# Variants of an antibody Fv against a Synechococcales Hsp20/alpha crystallin protein

The binder covers a surface where a strand of the target runs into a proline-containing loop, beside a polar turn bearing threonine, glutamate and arginine. The target is an Hsp20/alpha crystallin family protein from Synechococcales, and the binder is an antibody Fv. All structures and binding outcomes here are computed predictions, not measurements.

Target: MLTLRSSSPFDLFDRIEQQLSQQLHSAERVPAAEVHETPEAYEVVLELPGVDKAAIEVKATERTLLISAERRSHRALPEPAAADAAPGEPTRETPVRSEKPRPPQQAPLLSEFRYGTWSRSFRFPVPIEREQLQAVYRDGLLTVTAPKANKVSSVTVKVEG

Starting design: VH: QVQLVESGGGVVQPGRSLRLSCAASGFTFRSSHLHWVRQAPGKGLEWVAVILGGGGGIYSVDSVKGRFTISRDNSKNTLFLQMNSLRAEDTAVYYCAKEGESLRDDAALDVWGQGTTVTVSS VL: QSVLTQPPSVSAAPGQKVTISCSGSSSNIGSNYMSWYQQLPGTAPKLLIYDNNKRPSGIPDRFSGSKSGTSTTLGITGLQTGDEADYYCGTYYYRTGGGVFGGGTKLTVL

In silico complex, binder last:
Amino acid sequence: MLTLRSSSPFDLFDRIEQQLSQQLHSAERVPAAEVHETPEAYEVVLELPGVDKAAIEVKATERTLLISAERRSHRALPEPAAADAAPGEPTRETPVRSEKPRPPQQAPLLSEFRYGTWSRSFRFPVPIEREQLQAVYRDGLLTVTAPKANKVSSVTVKVEG
Amino acid sequence: QVQLVESGGGVVQPGRSLRLSCAASGFTFRSSHLHWVRQAPGKGLEWVAVILGGGGGIYSVDSVKGRFTISRDNSKNTLFLQMNSLRAEDTAVYYCAKEGESLRDDAALDVWGQGTTVTVSS
Amino acid sequence: QSVLTQPPSVSAAPGQKVTISCSGSSSNIGSNYMSWYQQLPGTAPKLLIYDNNKRPSGIPDRFSGSKSGTSTTLGITGLQTGDEADYYCGTYYYRTGGGVFGGGTKLTVL
């Protein structure tokens, strides 16, 4: 006989299970995740291998985290530079034409990694303290801790005399 | 100009399937949270489903779970609703809608399409 | 039926003020920012109020919103015959992870 354990008025497990199931069916470049809840916080753990932590962005609303990261090859590949010149900037006047593109670095013989923008959103039943988010990237895992905004606290009233 | 245009409605028999599309323009689609809302003839608004931006989660009302699937194609700026095992009670005008980019109100729908009508009858 | 309860109809004369109430609970209205929508006959809904009391660009200031406890109210002053419509309150609903609407209120301008 299965034992039912439902104690949350927000039914967090149903929502997390729905999120996880739909991620498996709906999107490209969506990292796998675990979501944990304590009375004080939500903790989201994302598999984001091979990402520079400077290329990770965490945004939030009252109830929603949006996490994005750029996964790039760590092999040094030259990039074309001239296409991004802004119109009207002083130019380095160079009449030299390149008749051939510079040879690219050697392409991999096999590439199964999915480079590019990886992102995932999470919407929580309890509002979060956006200004107190903490993020740690270690061993290819991003952990974002989002303290709850509605956490219960005592109010201390100063008594004046 | 932010714009949402639904299509794909029609008359179908119970038990059949239908796929709705919502073409979007004028905003950053990939990061937007997008909804389907329906309205049965002479009735109020009923929220159906949401797909969060940024490859986010999907949520739906219990009455459509297992039958309807919300999805998106960010390369085509298009939202979809795949409706399977349709029932007479699914008869409604279906609107797509976009959440506003407010940092506080996680379900305020600031732009709506014109709606597409789905009729499920024998 | 509806998690959010609205009166089915209200009426008032042109130029008057009307209020439309929306009642819920501590878990929805008490915990969330509220929105209001106007649906003119034969048209899609339009966002009228968000974040309890803010108006999107283009919404005249004769429309106002407020929230107190587990209740939210849409106020309309200087009623015009063009305000005759259905009005819906809406908010986040934790059970579904998305939105929920009240049952709607038909405003008749007599």

Numbering is sequential along each chain. Binder residues are marked VH or VL, and unmarked residues belong to the target.

At the start, VH E99 and VH D106 form salt bridges with R123, while VH L52 and VL Y92 rest against it. VH D106 also hydrogen-bonds to the T61–T64 turn, and CDR-H2 meets the strand at S121.

## Trial 1: VH G53->I and VL Y94->G

Together, VH G53->I and VL Y94->G are predicted to far outperform the starting design. In CDR-H2, VH I53 keeps the backbone hydrogen bond to S121, while in CDR-L3 the glycine gives up most of the tyrosine's contact with P125. The binder shifts: VH G55 gains backbone hydrogen bonds to S121, VH D105 bonds to T61, and VH D106 loses its R123 salt bridge. The benefit may come from this reseating, but neither mutation can be credited alone. The variant becomes the current lead.

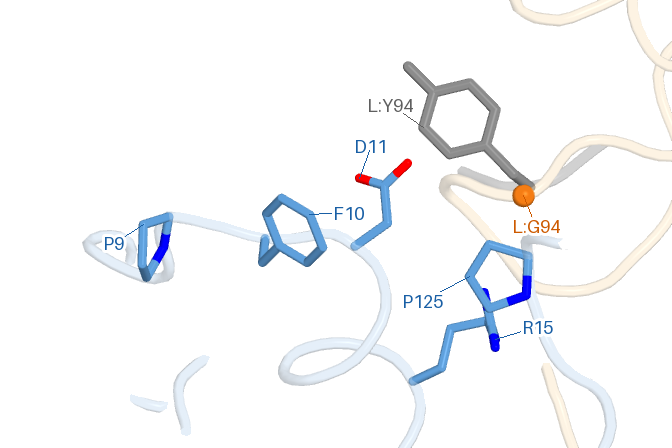
VL Y94->G near P125, P9, F10, D11 and R15, with the old side chain gray, the new one orange and target residues blue. Each close-up shows one of several predicted models, with close polar atoms joined by dashes; only those that persist from model to model count as bonds in the text.

## Trial 2: VH L103->E

VH L103->E improves predicted affinity and is carried forward. The CDR-H3 leucine lies against R130, whereas glutamate forms a salt bridge with it, contacts T61 and keeps the backbone bond to E62 as the pose adjusts. A carboxylate probably suits this loop arginine better than a hydrocarbon does.

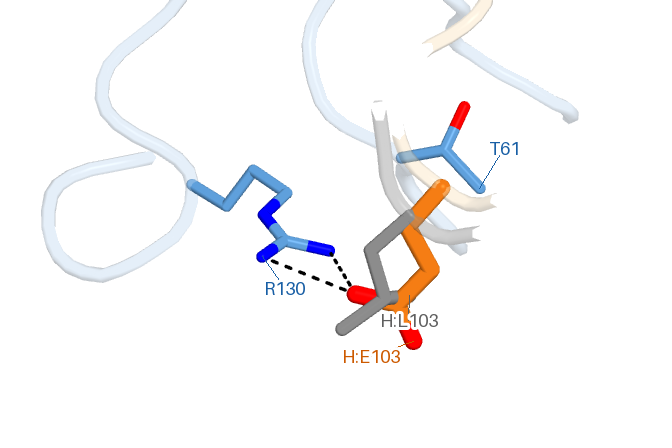
VH L103->E with T61 and R130.

## Trial 3: VH G54->Q and VH D105->E

In short, the prediction for VH G54->Q with VH D105->E is far worse, and both are dropped. In CDR-H3, VH D105 hydrogen-bonds throughout the T61–T64 turn and pairs with R123. Glutamate retains only the contacts with T61 and T64. In CDR-H2, glutamine contacts S119, R120 and S121, but the binder moves, and VH I53 leaves L66. Either longer side chain could be disturbing a close fit.

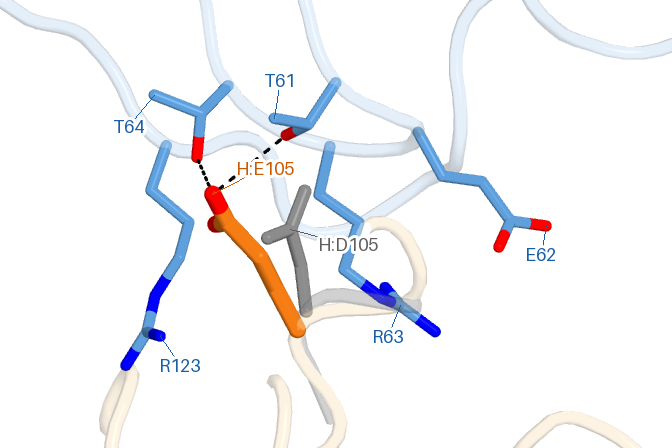
VH D105->E with the T61–T64 turn and R123.

## Trial 4: VH E103->F and VL Y92->I

The computed effect of VH E103->F with VL Y92->I is a large reduction in binding, so neither is kept. Phenylalanine lies against K59, abandoning the R130 salt bridge and the E62 backbone bond. In CDR-L3, the tyrosine contacts R63, R123, F124 and P125, while isoleucine only grazes R123 in the altered pose. Both positions lose interactions, and their shares of the cost cannot be separated.

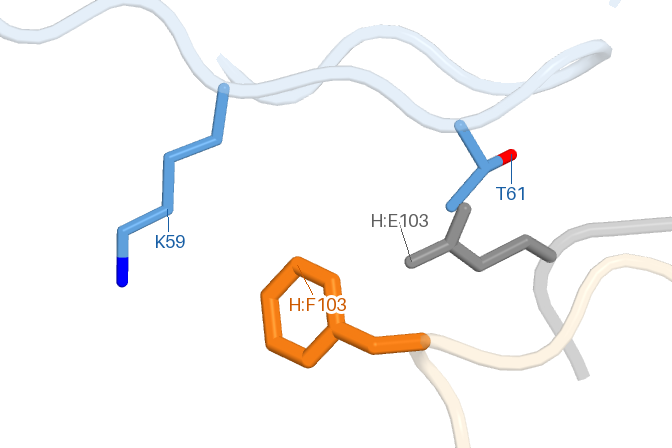
VH E103->F with K59 and T61, the earlier binder laid onto the new pose.

## Trial 5: VH L52->D

VH L52->D is predicted to underperform the current lead by a wide margin and is discarded. This CDR-H2 leucine sits against S121 and R123. The aspartate variant cannot be placed reliably, so its contacts are unknown. The site plausibly needs nonpolar bulk, despite the nearby positive charge.

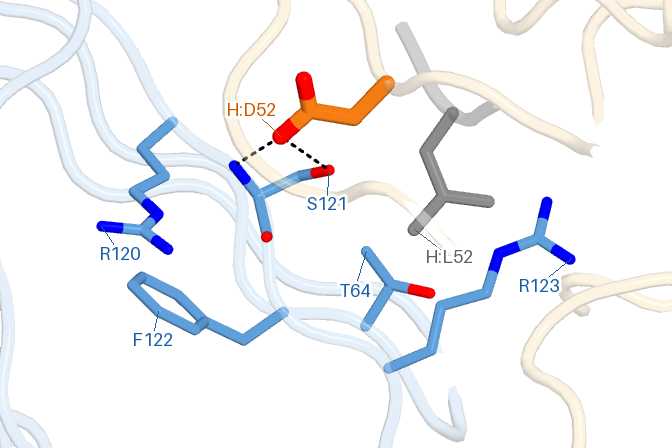
VH L52->D with T64 and R120–R123.

## Trial 6: VL G97->R

VL G97->R strengthens modelled affinity and joins the current lead. The CDR-L3 glycine hardly reaches R123, whereas arginine lies along R123, F124 and P125. As the binder resettles, VH R104 gains a backbone hydrogen bond to R63, and VH H33 loses its bond to R123. Since arginine has the same charge as R123, the gain more likely reflects the surface its long side chain covers than any electrostatic attraction.

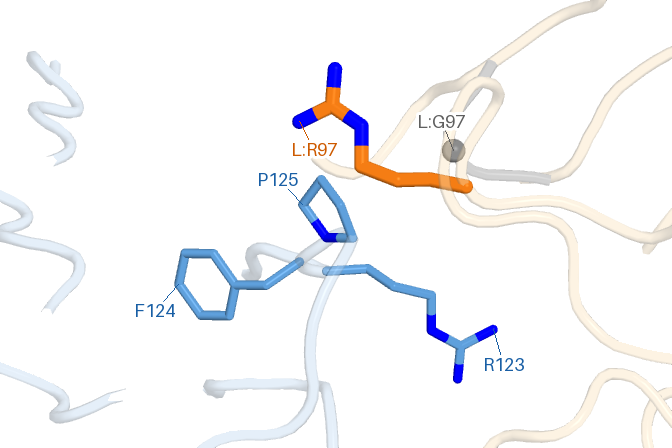
VL G97->R with R123, F124 and P125.

## Trial 7: VH G55->N

In a word, the prediction for VH G55->N is worse, and glycine stays. Its backbone hydrogen bonds to S121 give way to an asparagine bond with E28, and neighbouring VH G54 loses its backbone pairing with R120. Glycine's flexibility probably lets CDR-H2 lie close along the strand.

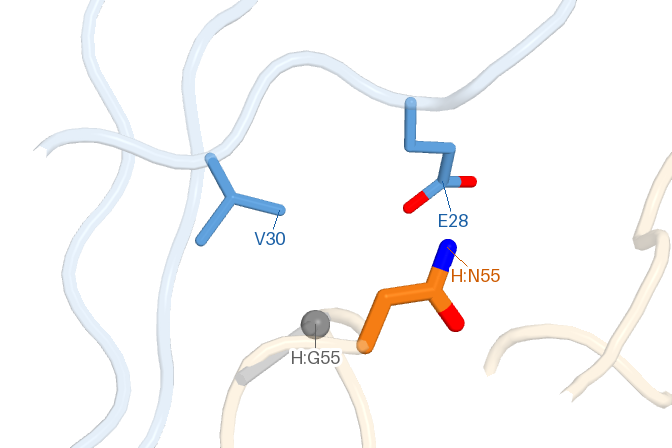
VH G55->N with E28 and V30.

## Trial 8: VH D105->Q

Judged against the current lead, the expected effect of VH D105->Q is a large loss of binding, and it is rejected. Aspartate ties the turn to R123, but the longer, neutral glutamine makes no lasting target contact. The binder moves, and VH D106 takes over hydrogen bonds to T61 and T64, while CDR-H2 loses backbone pairing with R120 and S121. VH D105 thus appears to help position the wider interface.

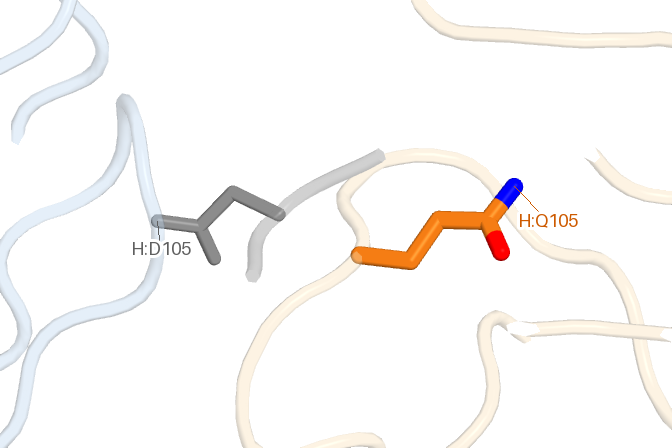
VH D105->Q, with the earlier binder laid onto the new pose.

## Trial 9: VH D106->N

VH D106->N roughly matches the current lead in predicted binding and is not adopted. Although prominent in the starting interface, this CDR-H3 aspartate no longer holds a stable target contact. Asparagine adds a hydrogen bond to R63, and VH E103 settles against R130, without evident benefit. The negative charge here seems dispensable in this pose.

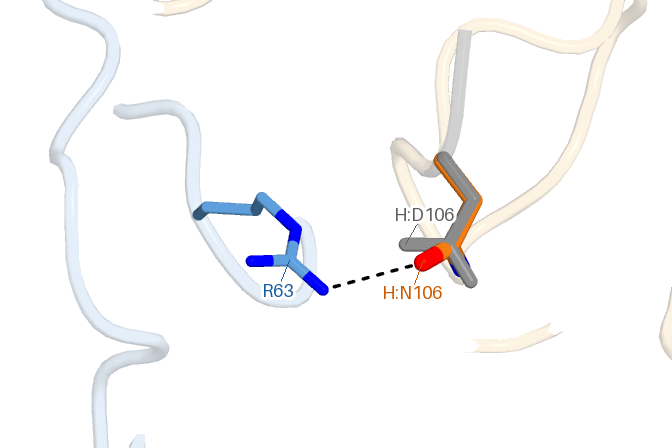
VH D106->N with R63.

## Trial 10: VL S31->R

VL S31->R leaves predicted affinity about as it is, so serine remains. The CDR-L1 serine only brushes R63, and arginine makes similarly faint contact with R63, V126 and P127. The position appears to lie at the rim, where a large side chain fits but adds little.

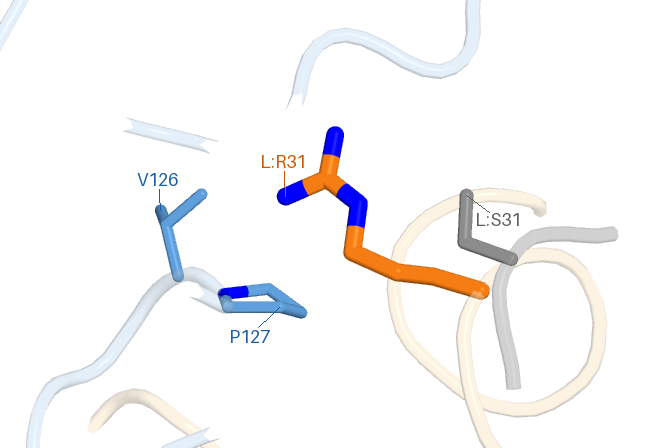
VL S31->R with V126 and P127.

## Trial 11: VH E99->D

Put briefly, VH E99->D is computed to be far worse, and it is set aside. The CDR-H3 glutamate forms a salt bridge with R123, while the aspartate variant yields no trustworthy pose to compare. Because the charge is unchanged, the likely problem is reach: aspartate is a methylene shorter.

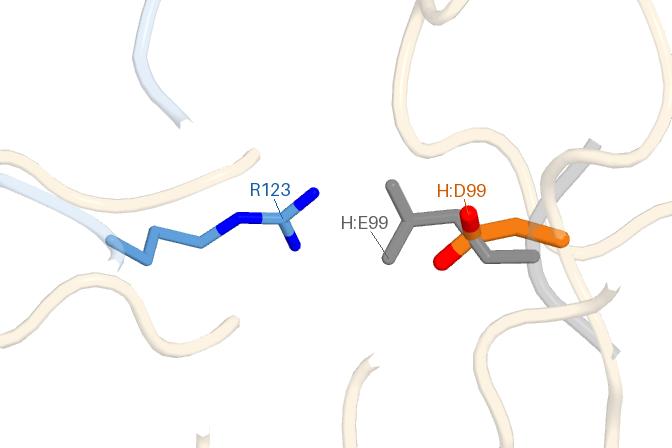
VH E99->D with R123, the variant laid onto the earlier design's pose.

## Trial 12: VH G56->W

The modelled effect of VH G56->W on binding is a large reduction, and the current lead stands. This CDR-H2 glycine only skims V30, R120 and S121. Tryptophan rests on V30, but VH G54 loses its backbone bond to S119, and VH G55 loses its bonds to S121. The bulky ring probably displaces the loop from the strand.

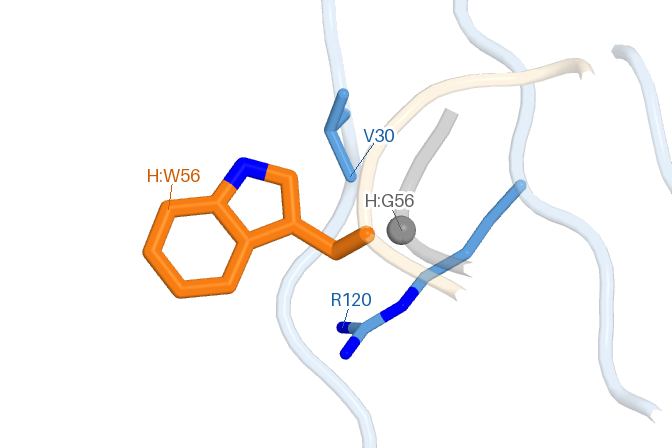
VH G56->W with V30 and R120.

## Trial 13: VH D105->E

On its own, VH D105->E is predicted to underperform the current lead and is not kept. Glutamate sustains none of the aspartate's contacts with the turn or R123, and VH R104 loses its backbone bond to R63. Charge alone seems insufficient without the right length. The steeper decline in trial 3 may reflect VH G54->Q, although that trial builds on an earlier lead.

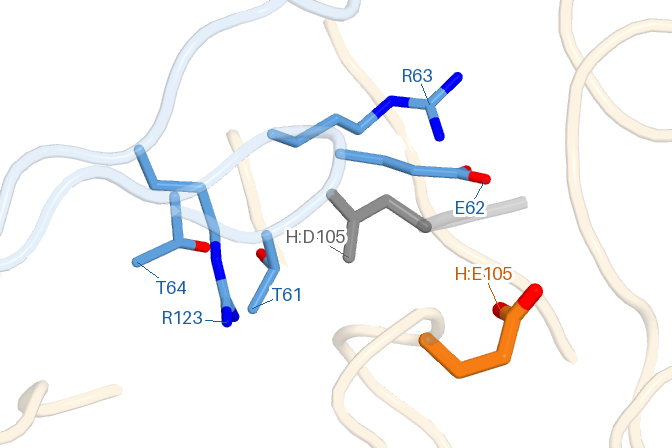
VH D105->E with T61, E62, R63, T64 and R123.

## Trial 14: VH D105->L and VL G94->A

VH D105->L with VL G94->A greatly weakens predicted affinity, and both are discarded. The leucine side chain cannot hydrogen-bond to the turn or pair with R123, and it finds no stable contact. Alanine restores packing against P125, but the binder shifts and CDR-H2 loses backbone bonds to the strand. The other VH D105 variants point to leucine as the likelier cause, though alanine is not tested alone.

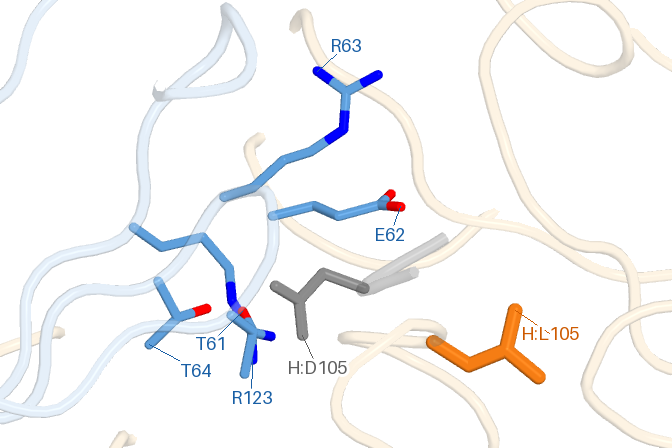
VH D105->L with the T61–T64 turn and R123.

## Trial 15: VL Y92->N

The computed verdict on VL Y92->N is far worse, so tyrosine is retained. It lies against R63, R123 and P125 and hydrogen-bonds to the F124 backbone. No dependable pose emerges with asparagine. A small amide can form hydrogen bonds but presumably cannot span the same surface.

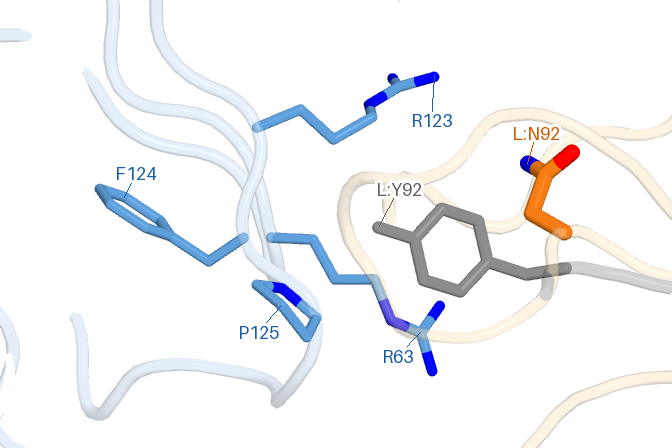
VL Y92->N with R63 and R123–P125, the variant laid onto the earlier design's pose.

## Trial 16: VL Y92->M

The predicted effect of VL Y92->M is a large reduction in binding, and it is rejected. Methionine keeps none of the tyrosine's contacts. The pose changes, and VH R104 and VH D105 lose backbone bonds to R63. Together with the asparagine result, this suggests that neither hydrophobicity nor polarity alone replaces a rigid ring tipped with a hydroxyl.

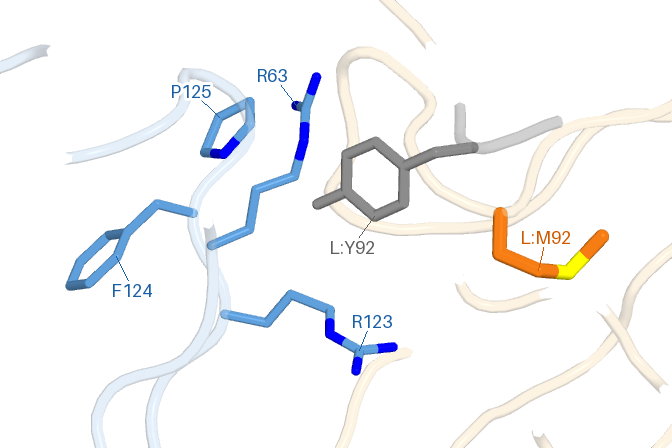
VL Y92->M with R63, R123, F124 and P125.

## The design with VH G53->I, VH L103->E, VL Y94->G and VL G97->R

The best design is the one from trial 6, which is predicted to bind far better than the start and has a confidently modelled interface.

Final design: VH: QVQLVESGGGVVQPGRSLRLSCAASGFTFRSSHLHWVRQAPGKGLEWVAVILIGGGGIYSVDSVKGRFTISRDNSKNTLFLQMNSLRAEDTAVYYCAKEGESERDDAALDVWGQGTTVTVSS VL: QSVLTQPPSVSAAPGQKVTISCSGSSSNIGSNYMSWYQQLPGTAPKLLIYDNNKRPSGIPDRFSGSKSGTSTTLGITGLQTGDEADYYCGTYYGRTRGGVFGGGTKLTVL

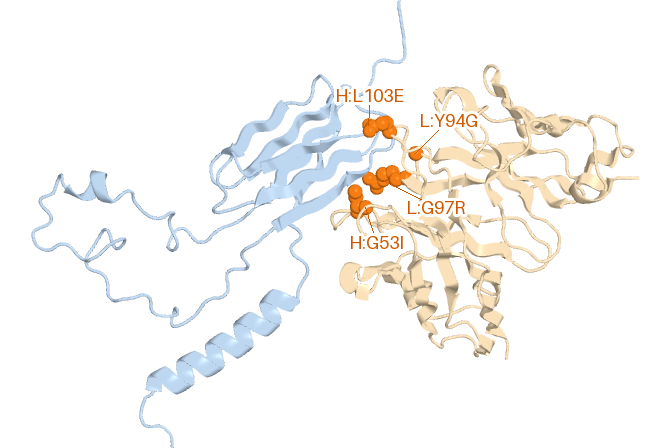
The whole final complex, with the target pale blue, the binder pale orange and side chains that differ from the start as orange spheres.

The predictions favor a binder that surrounds R123 while holding the T61–T64 turn. That calls for acids of specific lengths: glutamate at VH 99 to reach R123, and aspartate at VH 105 to link it with the turn. Glutamate at VH 103 adds a salt bridge to R130. Leucine at VH 52, tyrosine at VL 92 and arginine at VL 97 enclose R123, with the VL pair extending to F124 and P125. Along the S119–S121 strand, the favored contact is through the backbone of a glycine-rich loop at VH 54–56. Isoleucine at VH 53, which contacts L66, and glycine at VL 94 are supported only as a pair.

VH 106 and VL 31 tolerate the mutations tried. The predictions argue against enlarging VH G55 or VH G56, placing an acid at VH 52, shortening VH E99, lengthening or neutralizing VH D105, and removing the aromatic ring of VL Y92.